# Substitutions in a minibinder against a DUF1858 domain-containing protein

The starting design was a 74-residue minibinder that set three helices against a largely helical site on a DUF1858 domain-containing protein from Bacilli. All structures and effects on binding described here are a structure prediction model's estimates, presumably reasonable but never measured.

Target sequence: MDNVIDFTVPVFKVLEKFPEIKPLLVKAGFKPLTDPKMLNSVGRLVSLNQGAKKINVKPNDLAKQLEWNGYEVKGVTEA

Starting design: SDEEEGARLIEAIRQELLATRSPRIKFMLTMAVALRLYAFFAKYGGAPDVDRLLAEELARILRDLKRAKRALGQ

Folding the sequences together gives this model.
């Protein structure tokens, strides 16, 4: 199984592949992900790049947190 | 079913957002859509017919999104 998290695809797709990172994302500020109906709607429209920018988290800082937890990342936009 | 229609509308909205050429406008419209859905669930999230109401709201969002893109030259 590859462990590459794509910051350009909808967050729903990321969590379908890597459900275990959901608590990390919620802790980082992605609180709507706790609501399954929000995940199935907004989560299908918003990427990690877009969501991080919305909550004033640099995508690169989120990427470093994921790398610290053993993931590779791709598609990260500069802040 | 209402769930299937909702899923089709979400995908149509995703494609409209993806096709928007300006990164700034794409971000603005994506966040506007997200905000409308947040507001929708805050008001109707507990409704027994939420799936039907959501499909209706998504249809309106898609129509409004197409109109907004046209007005913005996208």
């Amino acid at each position: 199984m590859d462990n590459v998290i794509d910051f350009t695809v909808p967050v729903f797709k990321v969590l379908e592949k890597f459900p275990e990172i959901k608590p990390l994302l919620v802790k980082a500020g992605f609180k709507p992900l706790t609501d399954p109906k929000m995940l199935n709607s907004v989560g299908r429209l918003v990427s990690l790049n877009q969501g991080a920018k919305k909550i004033n988290v640099k995508p690169n800082d989120l990427a470093k947190q994921l790398e610290w937890n053993g993931y590779e990342v791709k598609g990260v936009t500069e802040a | 079913s209402d769930e299937e229609e909702g899923a089709r509308l979400i995908e149509a909205i995703r494609q409209e957002l993806l096709a928007t050429r300006s990164p700034r406008i794409k971000f603005m419209l994506t966040m506007a859509v997200a905000l409308r859905l947040y507001a929708f669930f805050a008001k109707y999230g507990g409704a027994p017919d939420v799936d039907r109401l959501l499909a209706e709201e998504l249809a309106r969002i898609l129509r409004d999104l197409k109109r907004a893109k046209r007005a913005l030259g996208q």

On binder helix 1, Ile10 lay against target Ser41 and Arg44, while Ile13 and Arg14 met target Leu45. Along helix 2, Phe27 and Met31 covered target Val46, Gln50, Lys53 and Lys54, and Leu37, Tyr38 and Phe41 covered target Lys37, Met38 and Val42. From helix 3, Val50 touched target Lys37 and Asp51 formed a salt bridge with it. Each round was compared with the incumbent, the best design so far.

Round 1. F27Q/V33K/L37D reduced predicted binding. The variant could not be placed reliably on the target. All three substitutions made helix 2 more polar, possibly costing the packing of Phe27 against target Gln50 and Lys53 or of Leu37 against target Val42, but their effects were not separable.

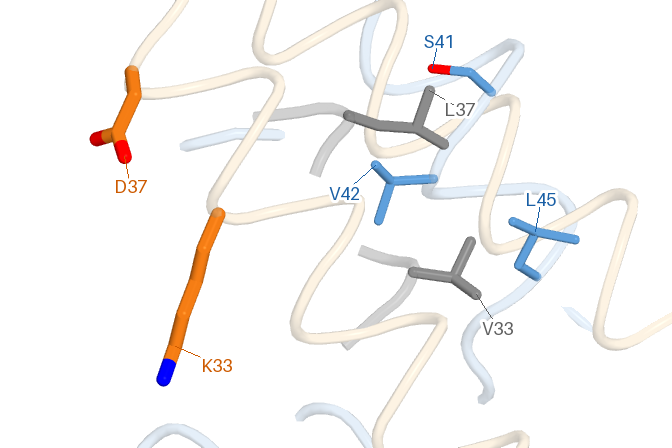
L37D and V33K overlaid on the earlier pose near target Ser41, Val42 and Leu45, with old side chains gray, new ones orange and target residues blue. Dashes in these pictures mark polar contacts in a single prediction; some don't hold up in repeat predictions, and the text doesn't count them.

Round 2. L35D was predicted to boost binding greatly and was carried forward. Leu35, on helix 2, had made no consistent contact, whereas the aspartate formed a salt bridge with target Lys54. The gain probably came from giving an unused position a charge complementary to that lysine.

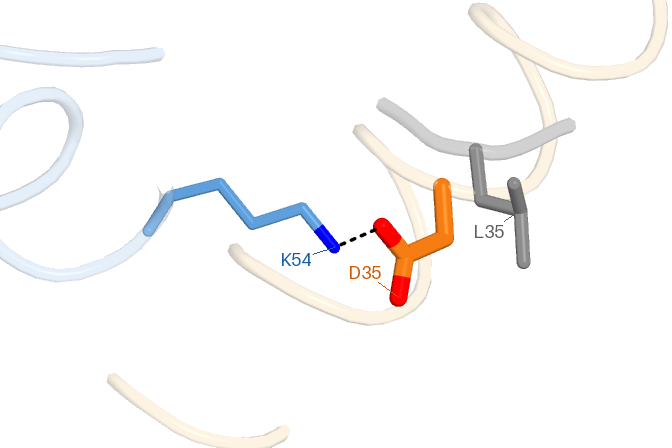
L35D with target Lys54.

Round 3. With T30N/Y38R/F41V, predicted affinity fell sharply, and no dependable binding mode emerged. Thr30 had been marginal, but Tyr38 had rested on target Pro32, Met38 and Val42. A charged arginine plausibly suited that nonpolar patch poorly, although this round did not isolate it.

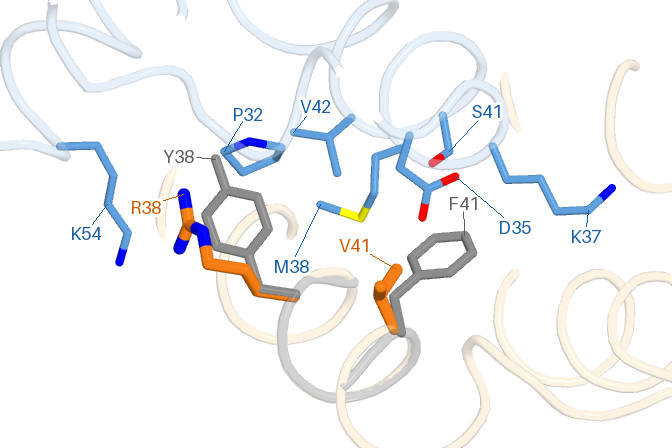
Y38R and F41V overlaid on the earlier pose near target Pro32, Lys37, Met38 and Val42.

Round 4. L17F/V33A/F41W was predicted to bind far worse. Its placement was uncertain. Leu17 and Val33 had only grazed target Leu45, while Phe41 had lain against target Lys37 and Met38. The larger rings may have been hard to accommodate, or the binder's own packing may have suffered.

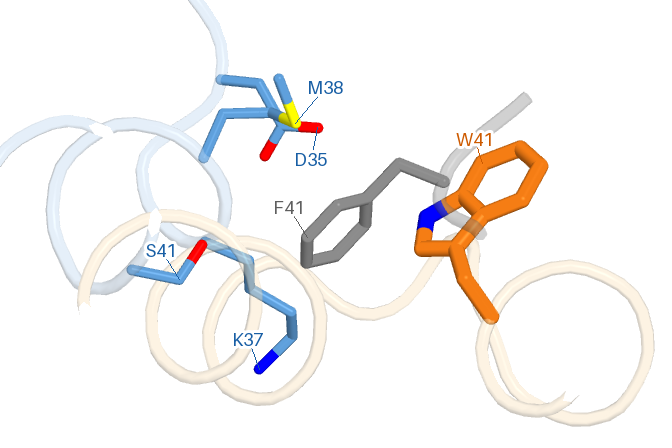
F41W overlaid on the earlier pose near target Lys37 and Met38.

Round 5. F27L/L37F/F41Y greatly reduced predicted binding. All three helix 2 positions had touched the target, and the variant had no trustworthy pose. Largely preserving hydrophobic character was evidently not enough, but the cause remained unclear.

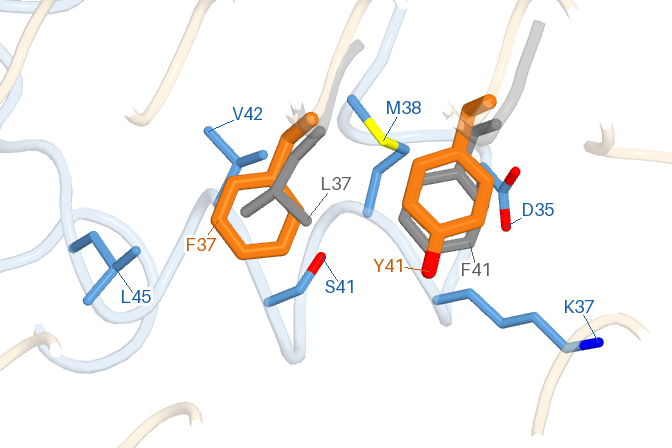
F41Y and L37F with target Lys37, Met38 and Val42.

Round 6. Predicted affinity fell with L17M/F41L/V50I. Met17 packed more fully against target Leu45, and Leu41 kept the partners of Phe41, but Ile50 only brushed target Lys37. Looser packing around that lysine may have contributed.

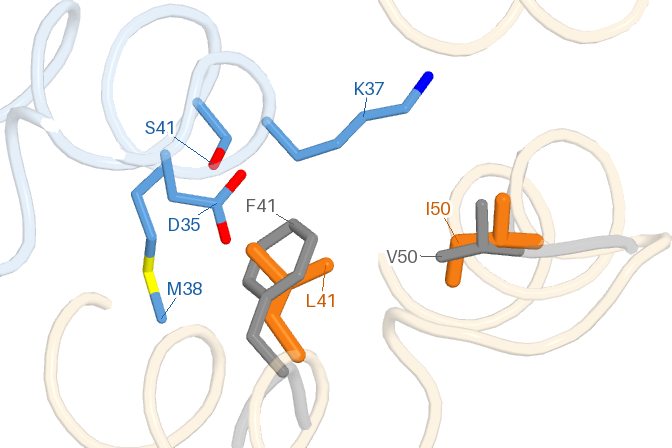
F41L and V50I with target Lys37 and Met38.

Round 7. D51Y was predicted to diminish binding severely. It removed the helix 3 carboxylate that had paired with target Lys37, and the binder no longer docked convincingly. Tyrosine cannot supply that charge, which suggested that the salt bridge was an important anchor.

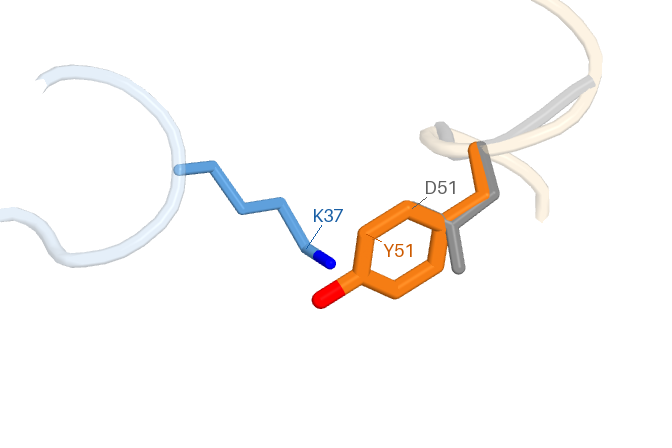
D51Y overlaid on the earlier pose near target Lys37.

Round 8. L17F/Y38A/F41Q lowered predicted affinity steeply. Phe17 settled against target Leu45 and Gln41 hydrogen-bonded to target Asp35. However, Ala38 gave up nearly all of the tyrosine's packing, and Val50 lost target Lys37. The new contacts apparently did not compensate, though no one substitution could be blamed.

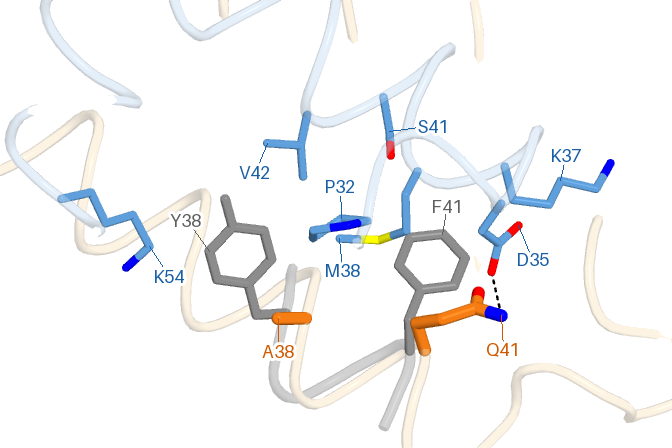
F41Q and Y38A with target Pro32, Asp35, Met38 and Val42.

Round 9. The I10Q variant was predicted to bind much worse. Ile10 had nestled against target Ser41, Arg44 and Leu45, and with glutamine no reliable pose was found. This helix 1 position seemed to need a nonpolar side chain against the leucine and the aliphatic stem of the arginine.

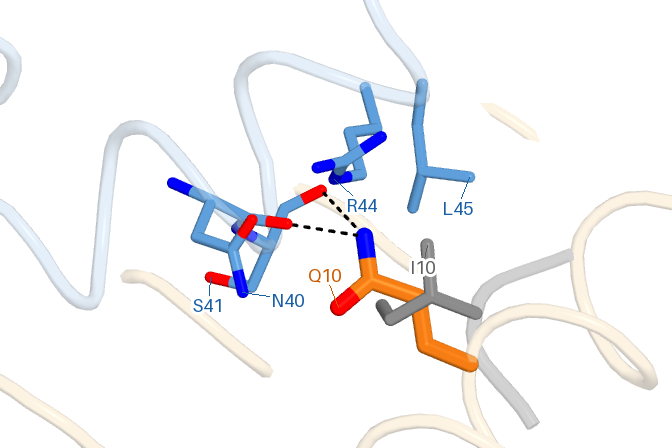
I10Q with target Ser41, Arg44 and Leu45.

Round 10. I10V/F27E/Y38F improved predicted binding, and all three joined L35D in the incumbent. Val10 kept the partners of Ile10. Glu27 gave up packing against target Lys53 but hydrogen-bonded to target Gln50. Phe38, lacking the tyrosine hydroxyl, held the nonpolar patch and also reached target Lys54, with which binder Met31 gained a backbone hydrogen bond. Any of these changes could have contributed.

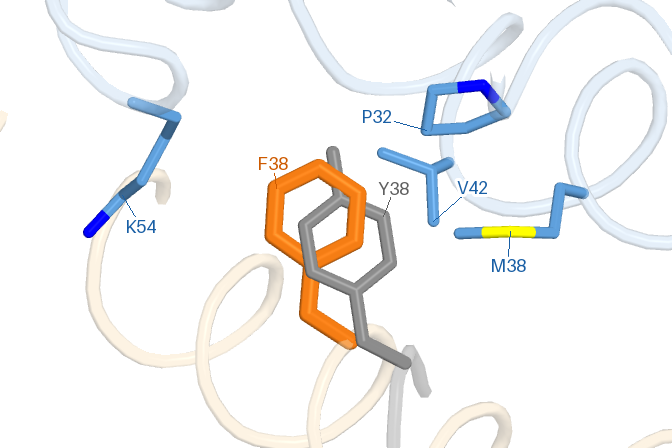
Y38F with target Pro32, Met38, Val42 and Lys54.

Round 11. L37D left predicted binding essentially unchanged and was not kept. Asp37 still lay against target Val42 and added hydrogen bonds to its backbone and to target Ser41, perhaps offsetting the cost of burying a charge. This hinted that L37D alone did not account for round 1, although the background differed.

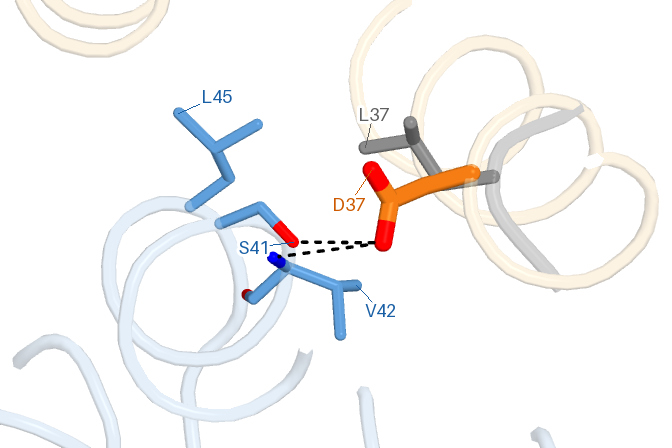
L37D with target Ser41, Val42 and Leu45.

Round 12. E27D/A39D/Y44H was predicted to bind about as well as the incumbent, which was retained. The shorter Asp27 preserved the hydrogen bond to target Gln50 without the packing, and binder positions 39 and 44 stayed clear of the target. The Met31 backbone bond and the contact of Phe38 with target Val42 were lost at no evident net cost.

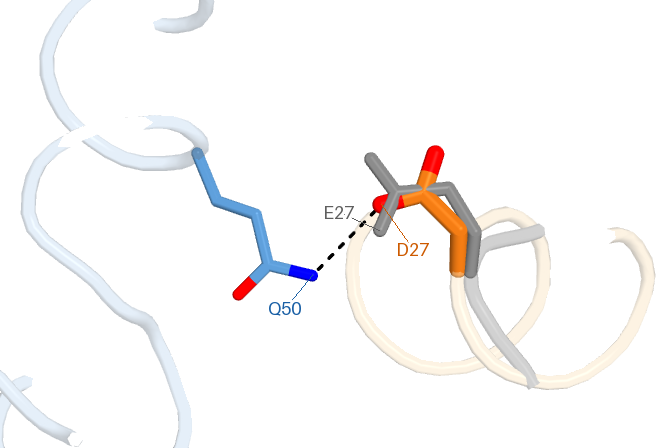
E27D with target Gln50.

Round 13. Predicted affinity fell substantially with M31W/A34K/F38M. Binder Lys34 brought a positive charge close to target Lys54, the partner of binder Asp35, making repulsion a likely factor. Packing also thinned, as Trp31 and Glu27 no longer pressed against target Gln50, and binder Met38 did not reach target Val42 or Lys54.

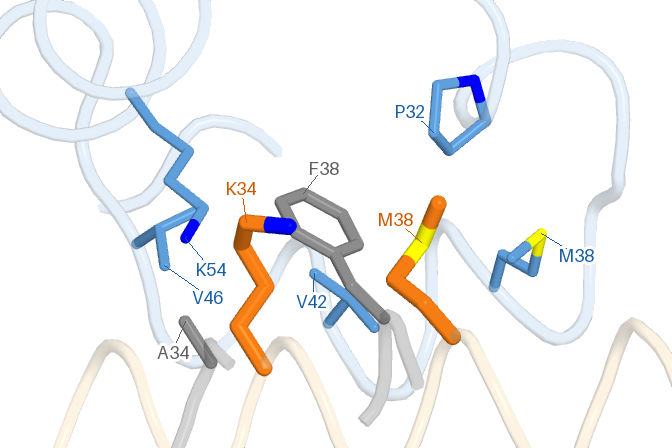
F38M and A34K with target Pro32, Met38, Val42 and Lys54.

Round 14. F38V made little difference to predicted binding, and Phe38 stayed. Valine only skimmed target Met38, while binder Ala34 gained contact with target Lys54. The ring thus appeared dispensable here, possibly because the neighboring contact compensated.

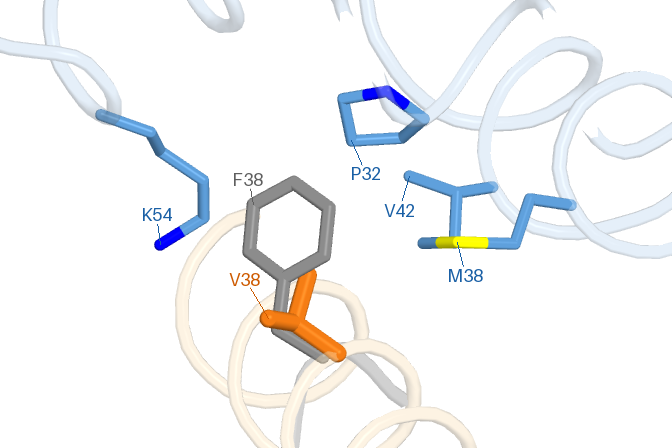
F38V with target Pro32, Met38, Val42 and Lys54.

Round 15. With F41Q, predicted affinity held roughly level, and the incumbent stood. Gln41 remained against target Met38 and hydrogen-bonded to target Asp35, while Leu37 gained target Ser41. These contacts may have balanced the loss of the Met31 backbone bond and of packing on target Lys37 by binder positions 41 and 50.

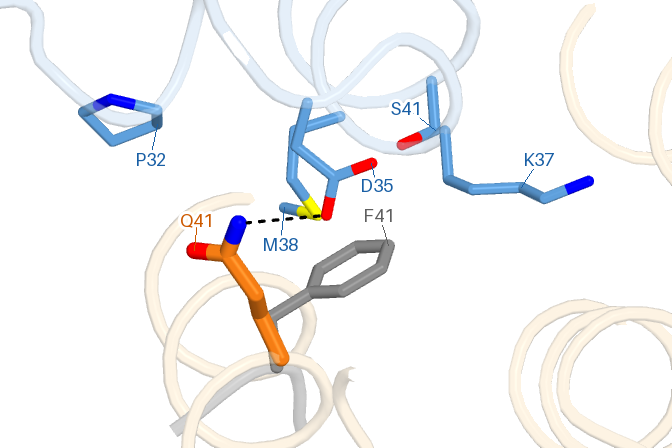
F41Q with target Asp35, Lys37 and Met38.

Round 16. V10A/R14T/V33W was predicted to diminish binding greatly. Ala10 made only glancing contacts, Thr14 traded packing against target Leu45 for a hydrogen bond to the backbone of target Arg44, and Trp33 remained peripheral. Leu37 gained target Ser41, but the Met31 backbone bond disappeared. Weaker helix 1 packing was a plausible cause, consistent with round 9.

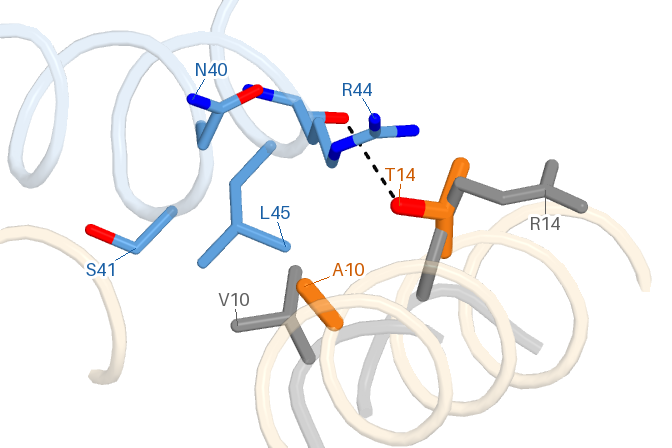
V10A and R14T with target Ser41, Arg44 and Leu45.

Round 17. F38R strongly reduced predicted binding. Arg38 found no lasting partner, Val10 lost target Leu45, and the Met31 backbone bond was absent. Since valine had been tolerated, losing the ring was an insufficient explanation. More likely, a long, positive side chain was unfavorable beside the nonpolar patch and target Lys54.

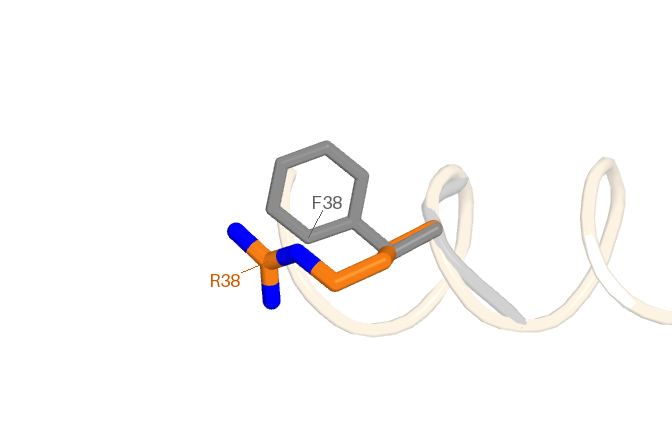
F38R, with the old binder overlaid on the new pose and no target residue near enough to draw.

The best design overall came from round 10. It carried I10V/F27E/L35D/Y38F and was predicted to bind far better than the start. Its confidently modelled interface also included a salt bridge from binder Glu3 to target Lys37.

Final design: SDEEEGARLVEAIRQELLATRSPRIKEMLTMAVADRLFAFFAKYGGAPDVDRLLAEELARILRDLKRAKRALGQ

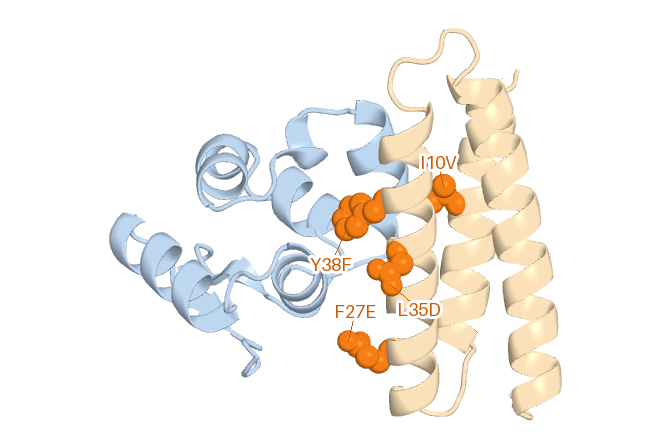
The final complex, with the target pale blue, the binder pale orange and side chains that differ from the start as orange spheres.

The predictions favored acidic binder residues facing the target's lysines, namely Asp35 opposite target Lys54 and Asp51 opposite target Lys37. They also favored a branched nonpolar residue, valine or isoleucine, at binder position 10, with Ile13 and Arg14 alongside it against target Leu45. Binder position 38 suited an uncharged side chain facing target Pro32, Met38 and Val42, with phenylalanine and valine faring similarly. Polar residues were tolerated where they found hydrogen bonds, as with glutamate or aspartate at binder position 27, aspartate at 37 and glutamine at 41. The clearest changes to avoid in the binder were glutamine at 10, arginine at 38 and loss of the acid at 51. Alanine at 10 and lysine at 34 also looked unfavorable, though only on the evidence of combined substitutions.